Q: The target is a bacterial RNA-binding protein, and the site mixes nonpolar side chains with charges and exposed backbone. How can a nanobody cover the greasy parts while giving the polar groups partners to replace water?

Target: MRTVSRMDYQPGCLARSLAGHDKGQYYVILSVDGERALLADGRTRTQGHPKRKNIRHIQVVKNCLVREFPVSDEELYARLKSFVECISGVGER

Starting nanobody: QVQLVESGGGSVQAGGSLRLSCAASGKGLSNYLFGWFRQAPGKEREGVAALLASNDFKYYADSVKGRFTVSLDNAKNTVYLQMNSLKPEDTALYYCAAVGRNVANFLSPSNYDYWGQGTQVTVSA

A: Initially, binder CDR2 and nearby framework lie against target Q10 to G12 and R67 to P70, while CDR3 reaches target S31 to D33. Numbering runs sequentially along each chain, without an antibody scheme. All structures here are modeled, so every effect on binding is a prediction rather than a measurement.

Q: Each trial edits the template, meaning the best binder so far. What does Y59R do in CDR2?

A: It is predicted to be neutral, so the template stays. Arginine leans on target F69 as tyrosine does, suggesting that its long stem can stand in for the ring.

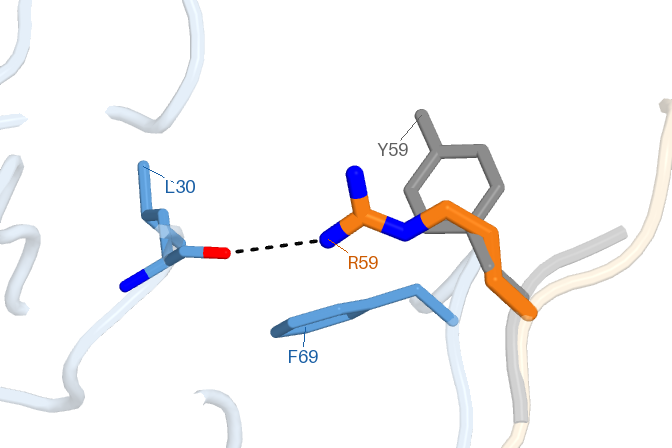
Binder edit Y59R beside target L30 and F69, with the old side chain gray, the new one orange and target residues blue. Each close-up shows one of several predicted models, with close polar atoms joined by dashes; the discussion ignores those that don't recur across predictions.

Q: What about A104H, in CDR3?

A: Computed binding goes up sharply, and the edit enters the template. Alanine touches only target D33. Histidine hydrogen-bonds to target S31 and also contacts V32, D33 and L38, while binder V103 gains a backbone hydrogen bond with target V32. A polar ring plausibly suits this mixed patch because it both covers surface and satisfies a hydroxyl.

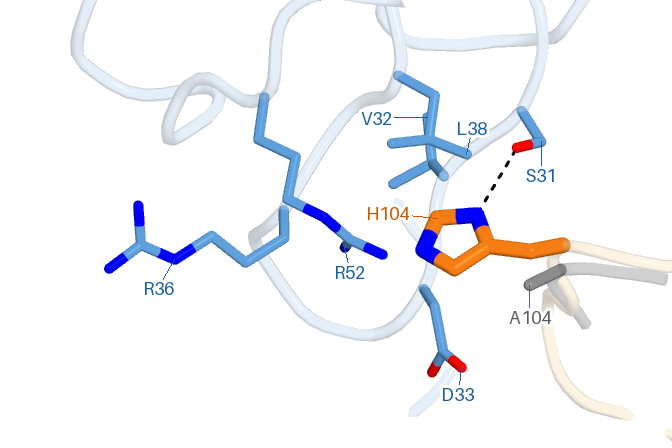
A104H with target S31, V32, D33 and L38.

Q: How does S54R/F106N, spanning CDR2 and CDR3, compare?

A: It is inferior by the score and is dropped. Arginine trades the serine's hydrogen bond to target Q10 for contact with target M7. Asparagine finds no lasting partner, whereas phenylalanine rests on target P11 and S31. Either loss could be responsible.

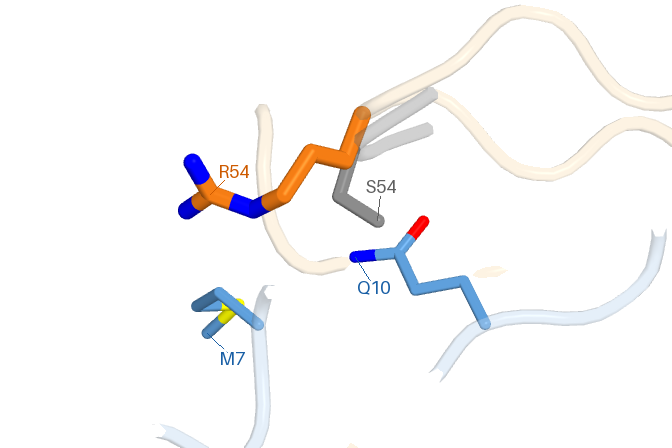
S54R with target M7 and Q10.

Q: And S54G/F106Y, at the same positions?

A: The predicted effect is negative, leaving the template unchanged. Glycine cannot supply the hydrogen bond to target Q10. Tyrosine retains the ring's contacts and adds a bond to the backbone of target L30, but binder L52, N55 and F57 lose contacts around target P11 and G12. The two edits' effects cannot be separated.

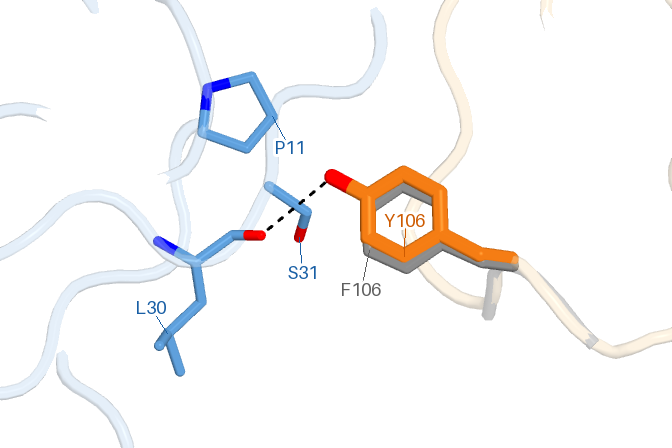
F106Y with target P11, L30 and S31.

Q: What follows from K58E in CDR2?

A: Computed binding goes down steeply, and the edit is discarded. Binder K58 pairs its backbone with target R67 and F69 and lies against E68. The variant has no reliable placement, so its contacts are unknown, though repulsion between the two glutamates is a reasonable guess.

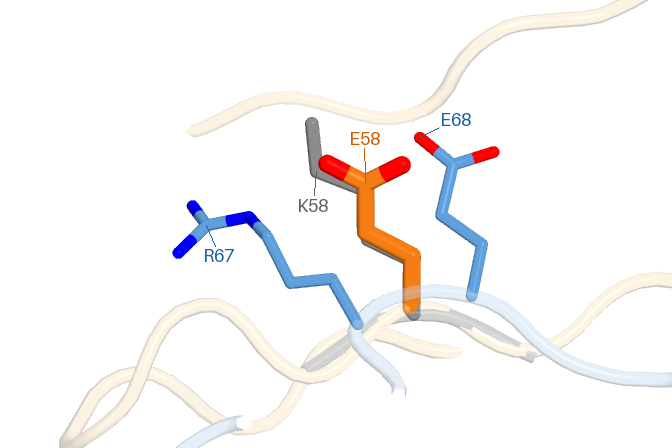
K58E, laid onto the earlier design's pose, with target R67 and E68.

Q: What happens next door with F57R?

A: It is predicted to be strongly deleterious and is not kept. Phenylalanine covers target P11, G12 and F69. Arginine hydrogen-bonds to the backbone of target P11, N63 and V66, but brings its positive charge near R67. The binder shifts, and its V103 loses the bond to target V32. The new bonds apparently cannot make up for the ring.

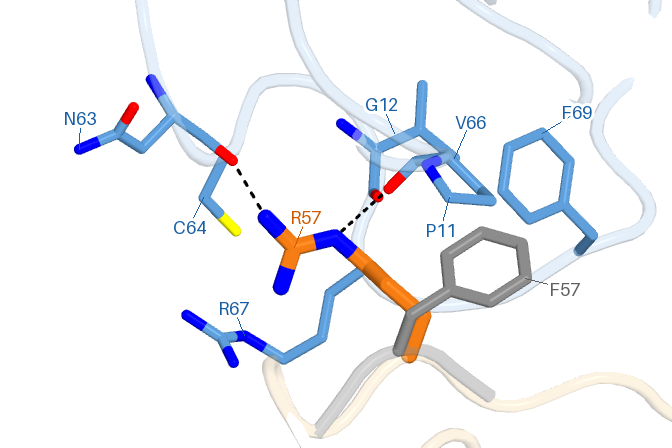
F57R with target P11, G12, N63, V66, R67 and F69.

Q: Where does L52W/N102Q, in CDR2 and CDR3, stand?

A: It is superior by the score, and both edits join the template. Tryptophan sits against target P11, as leucine does. Asparagine only grazes target V32 and D33, whereas glutamine, one carbon longer, contacts V32 and hydrogen-bonds to the backbone of target Y9. Binder N55 loses contacts with target Q10 and P11. Extra reach may help, but neither edit can be credited alone.

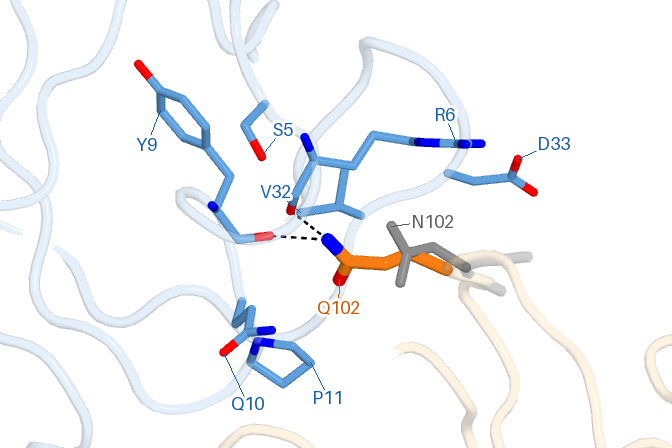
N102Q with target Y9, V32 and D33.

Q: What does K58Y do?

A: The predicted effect is strongly negative, so lysine stays. The model cannot place this variant with any certainty. Tyrosine carries no charge, so repulsion cannot explain both this and K58E. Losing a flexible, positive side chain beside target E68 would fit both.

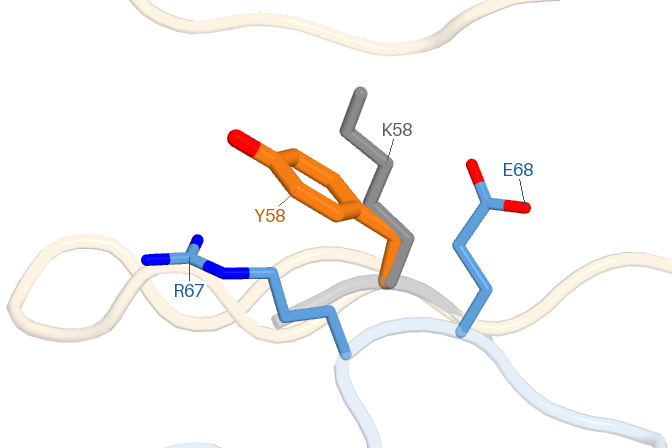
K58Y with target R67 and E68.

Q: How about F57Y?

A: Computed binding goes down a long way, and the template holds. Just one hydroxyl is added, yet no dependable binding arrangement emerges. Perhaps the space by target P11, G12 and F69 offers that group neither room nor a partner.

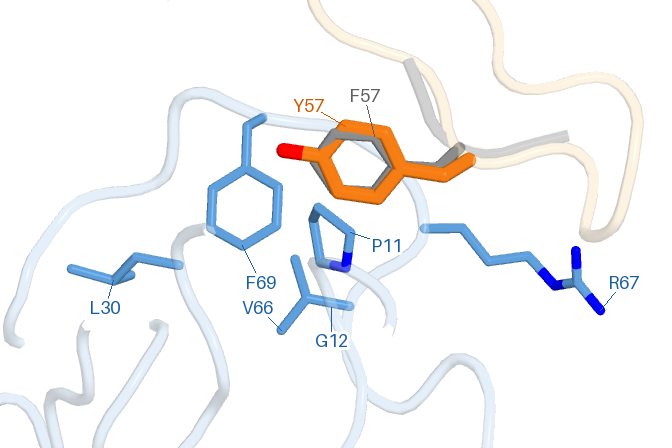
F57Y with target P11, G12 and F69.

Q: And F57S?

A: It is far inferior by the score and is set aside. The binder's position is again uncertain. Serine is small and polar, and would presumably leave bare the surface that phenylalanine covers.

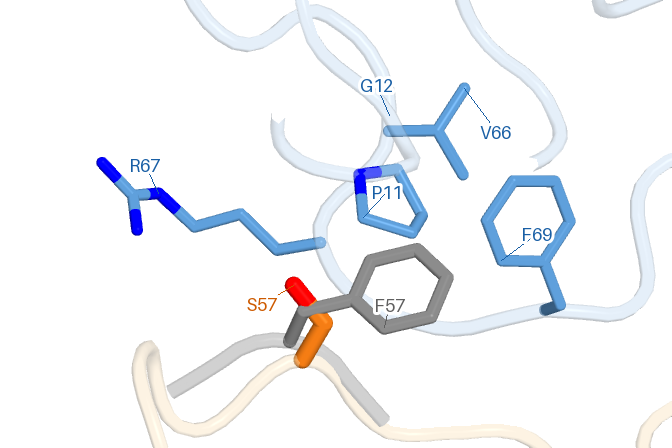
F57S with target P11, G12 and F69.

Q: In CDR3, what does V103L change?

A: Computed binding stays about level, and valine remains. Both residues make the same backbone hydrogen bond with target V32, which may be why an extra side-chain carbon matters little.

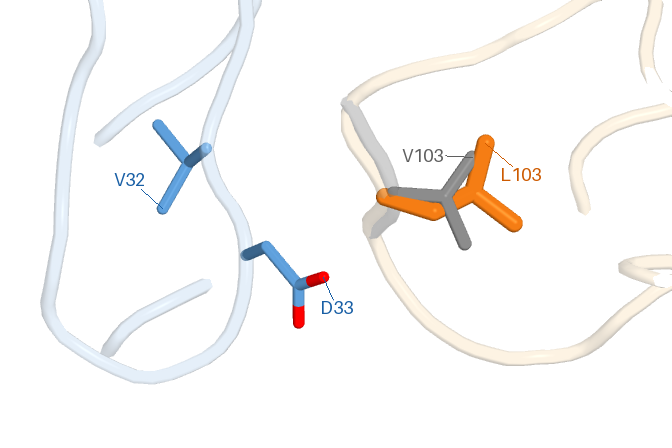
V103L with target V32 and D33.

Q: What is the result of F57I?

A: The edit is predicted to be highly deleterious and goes no further. Isoleucine touches target R67 and F69 but gives up P11 and G12. Being nonpolar seems insufficient, since a branched chain lacks the ring's flat face and reach.

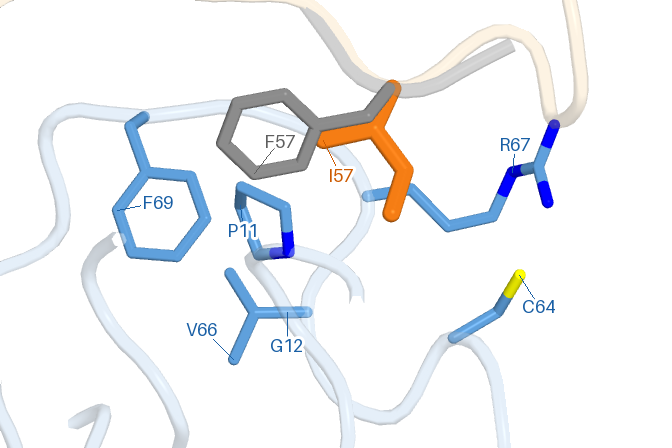
F57I with target P11, G12, R67 and F69.

Q: What about N31F, in CDR1?

A: Its predicted effect is negligible, and it is not adopted. Asparagine brushes target M7, while phenylalanine rests against target R6 instead. This looks like a peripheral position where added bulk buys little.

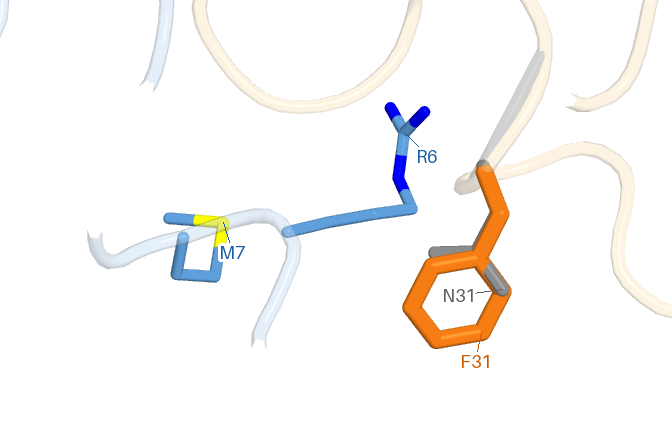
N31F with target R6 and M7.

Q: How does K58R/F106I fare?

A: Computed binding goes down, so neither edit is kept. Arginine preserves the backbone pairing with target R67 and F69, consistent with a role for positive charge, though it loses contact with E68. Isoleucine fails to hold the ring's contacts with target P11 and S31. That loss is a plausible cause, but it is not isolated.

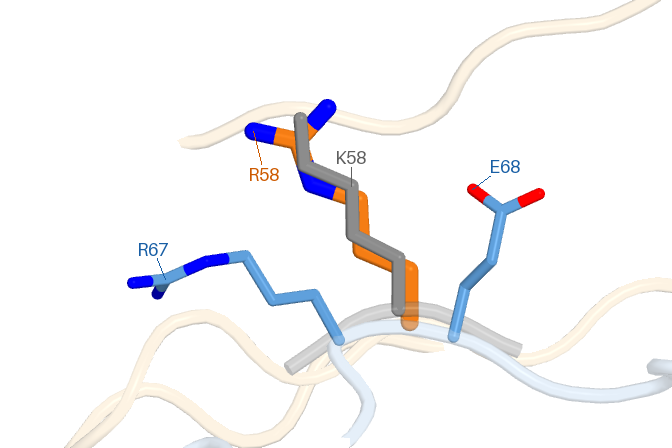
K58R with target R67 and E68.

Q: What comes of F57Q?

A: The predicted effect is negative and large, so phenylalanine remains. No trustworthy complex is available to inspect. A flexible polar amide is probably a poor substitute for a flat hydrocarbon face over target P11, G12 and F69.

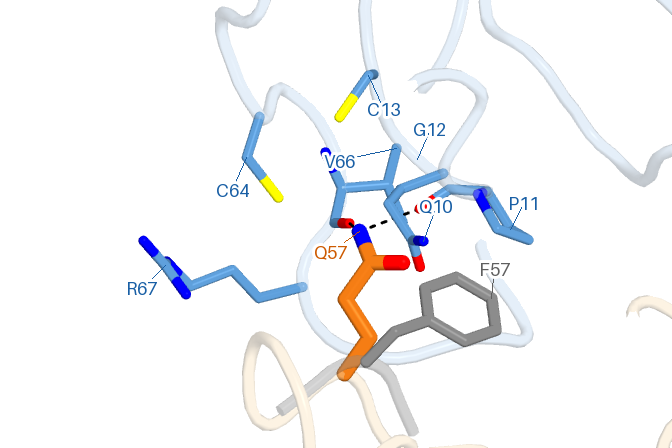
F57Q with target P11, G12 and R67.

Q: What does Y59R do on the present template?

A: Here it is predicted to be beneficial, and it is kept. Arginine again replaces tyrosine against target F69. Elsewhere, binder W52 gains a hydrogen bond to target Q10, and binder N55 recovers its Q10 contact and its bond to the P11 backbone. Binder K58 loses touch with target E68, as does binder F106 with target S31. The local contact doesn't explain the gain, and the earlier neutral result suggests that the edit depends on the rest of the binder.

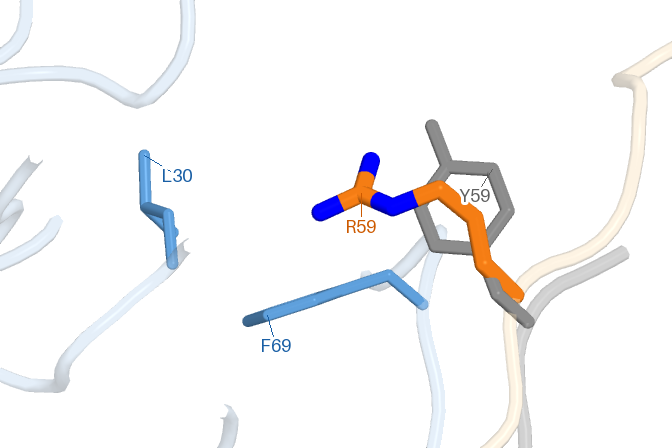
Y59R with target L30 and F69.

Q: Which design is best overall?

A: The one carrying L52W/Y59R/N102Q/A104H. It is far superior to the start by the score, and its interface is modeled with confidence.

Final nanobody: QVQLVESGGGSVQAGGSLRLSCAASGKGLSNYLFGWFRQAPGKEREGVAALWASNDFKRYADSVKGRFTVSLDNAKNTVYLQMNSLKPEDTALYYCAAVGRQVHNFLSPSNYDYWGQGTQVTVSA

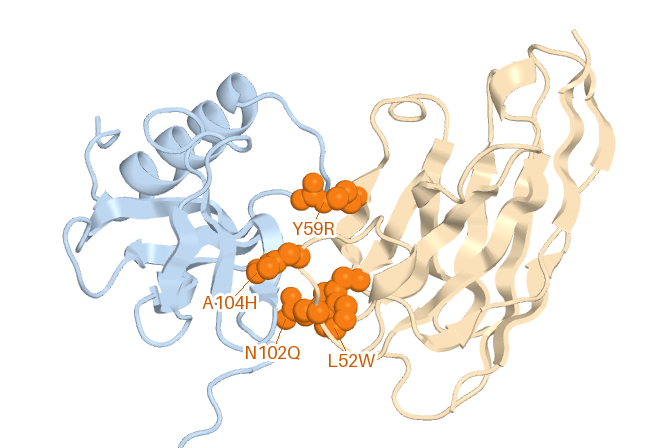
The final complex, with the target pale blue, the binder pale orange and side chains that differ from the start as orange spheres.

Q: So what does this target want from a binder?

A: The predictions favor phenylalanine at binder position 57, over target P11, G12 and F69, and lysine at 58, whose backbone joins binder Y60 in pairing with the target's R67 to F69 stretch. In CDR3, they favor histidine at 104, whose polar ring bonds to target S31 and covers its neighbors. Binder position 103 contributes through its backbone and accepts valine or leucine.

Tryptophan at binder 52 and glutamine at 102 are favored as a pair, meeting target P11 and the Y9 backbone, and arginine at 59 helps in the design that carries them. Binder S54, bonding to target Q10, and F106, covering target P11, appear worth preserving, although they are only ever changed alongside another edit.

The predictions argue most strongly against polar, charged or branched replacements for binder F57, even tyrosine, and against glutamate or tyrosine in place of binder K58.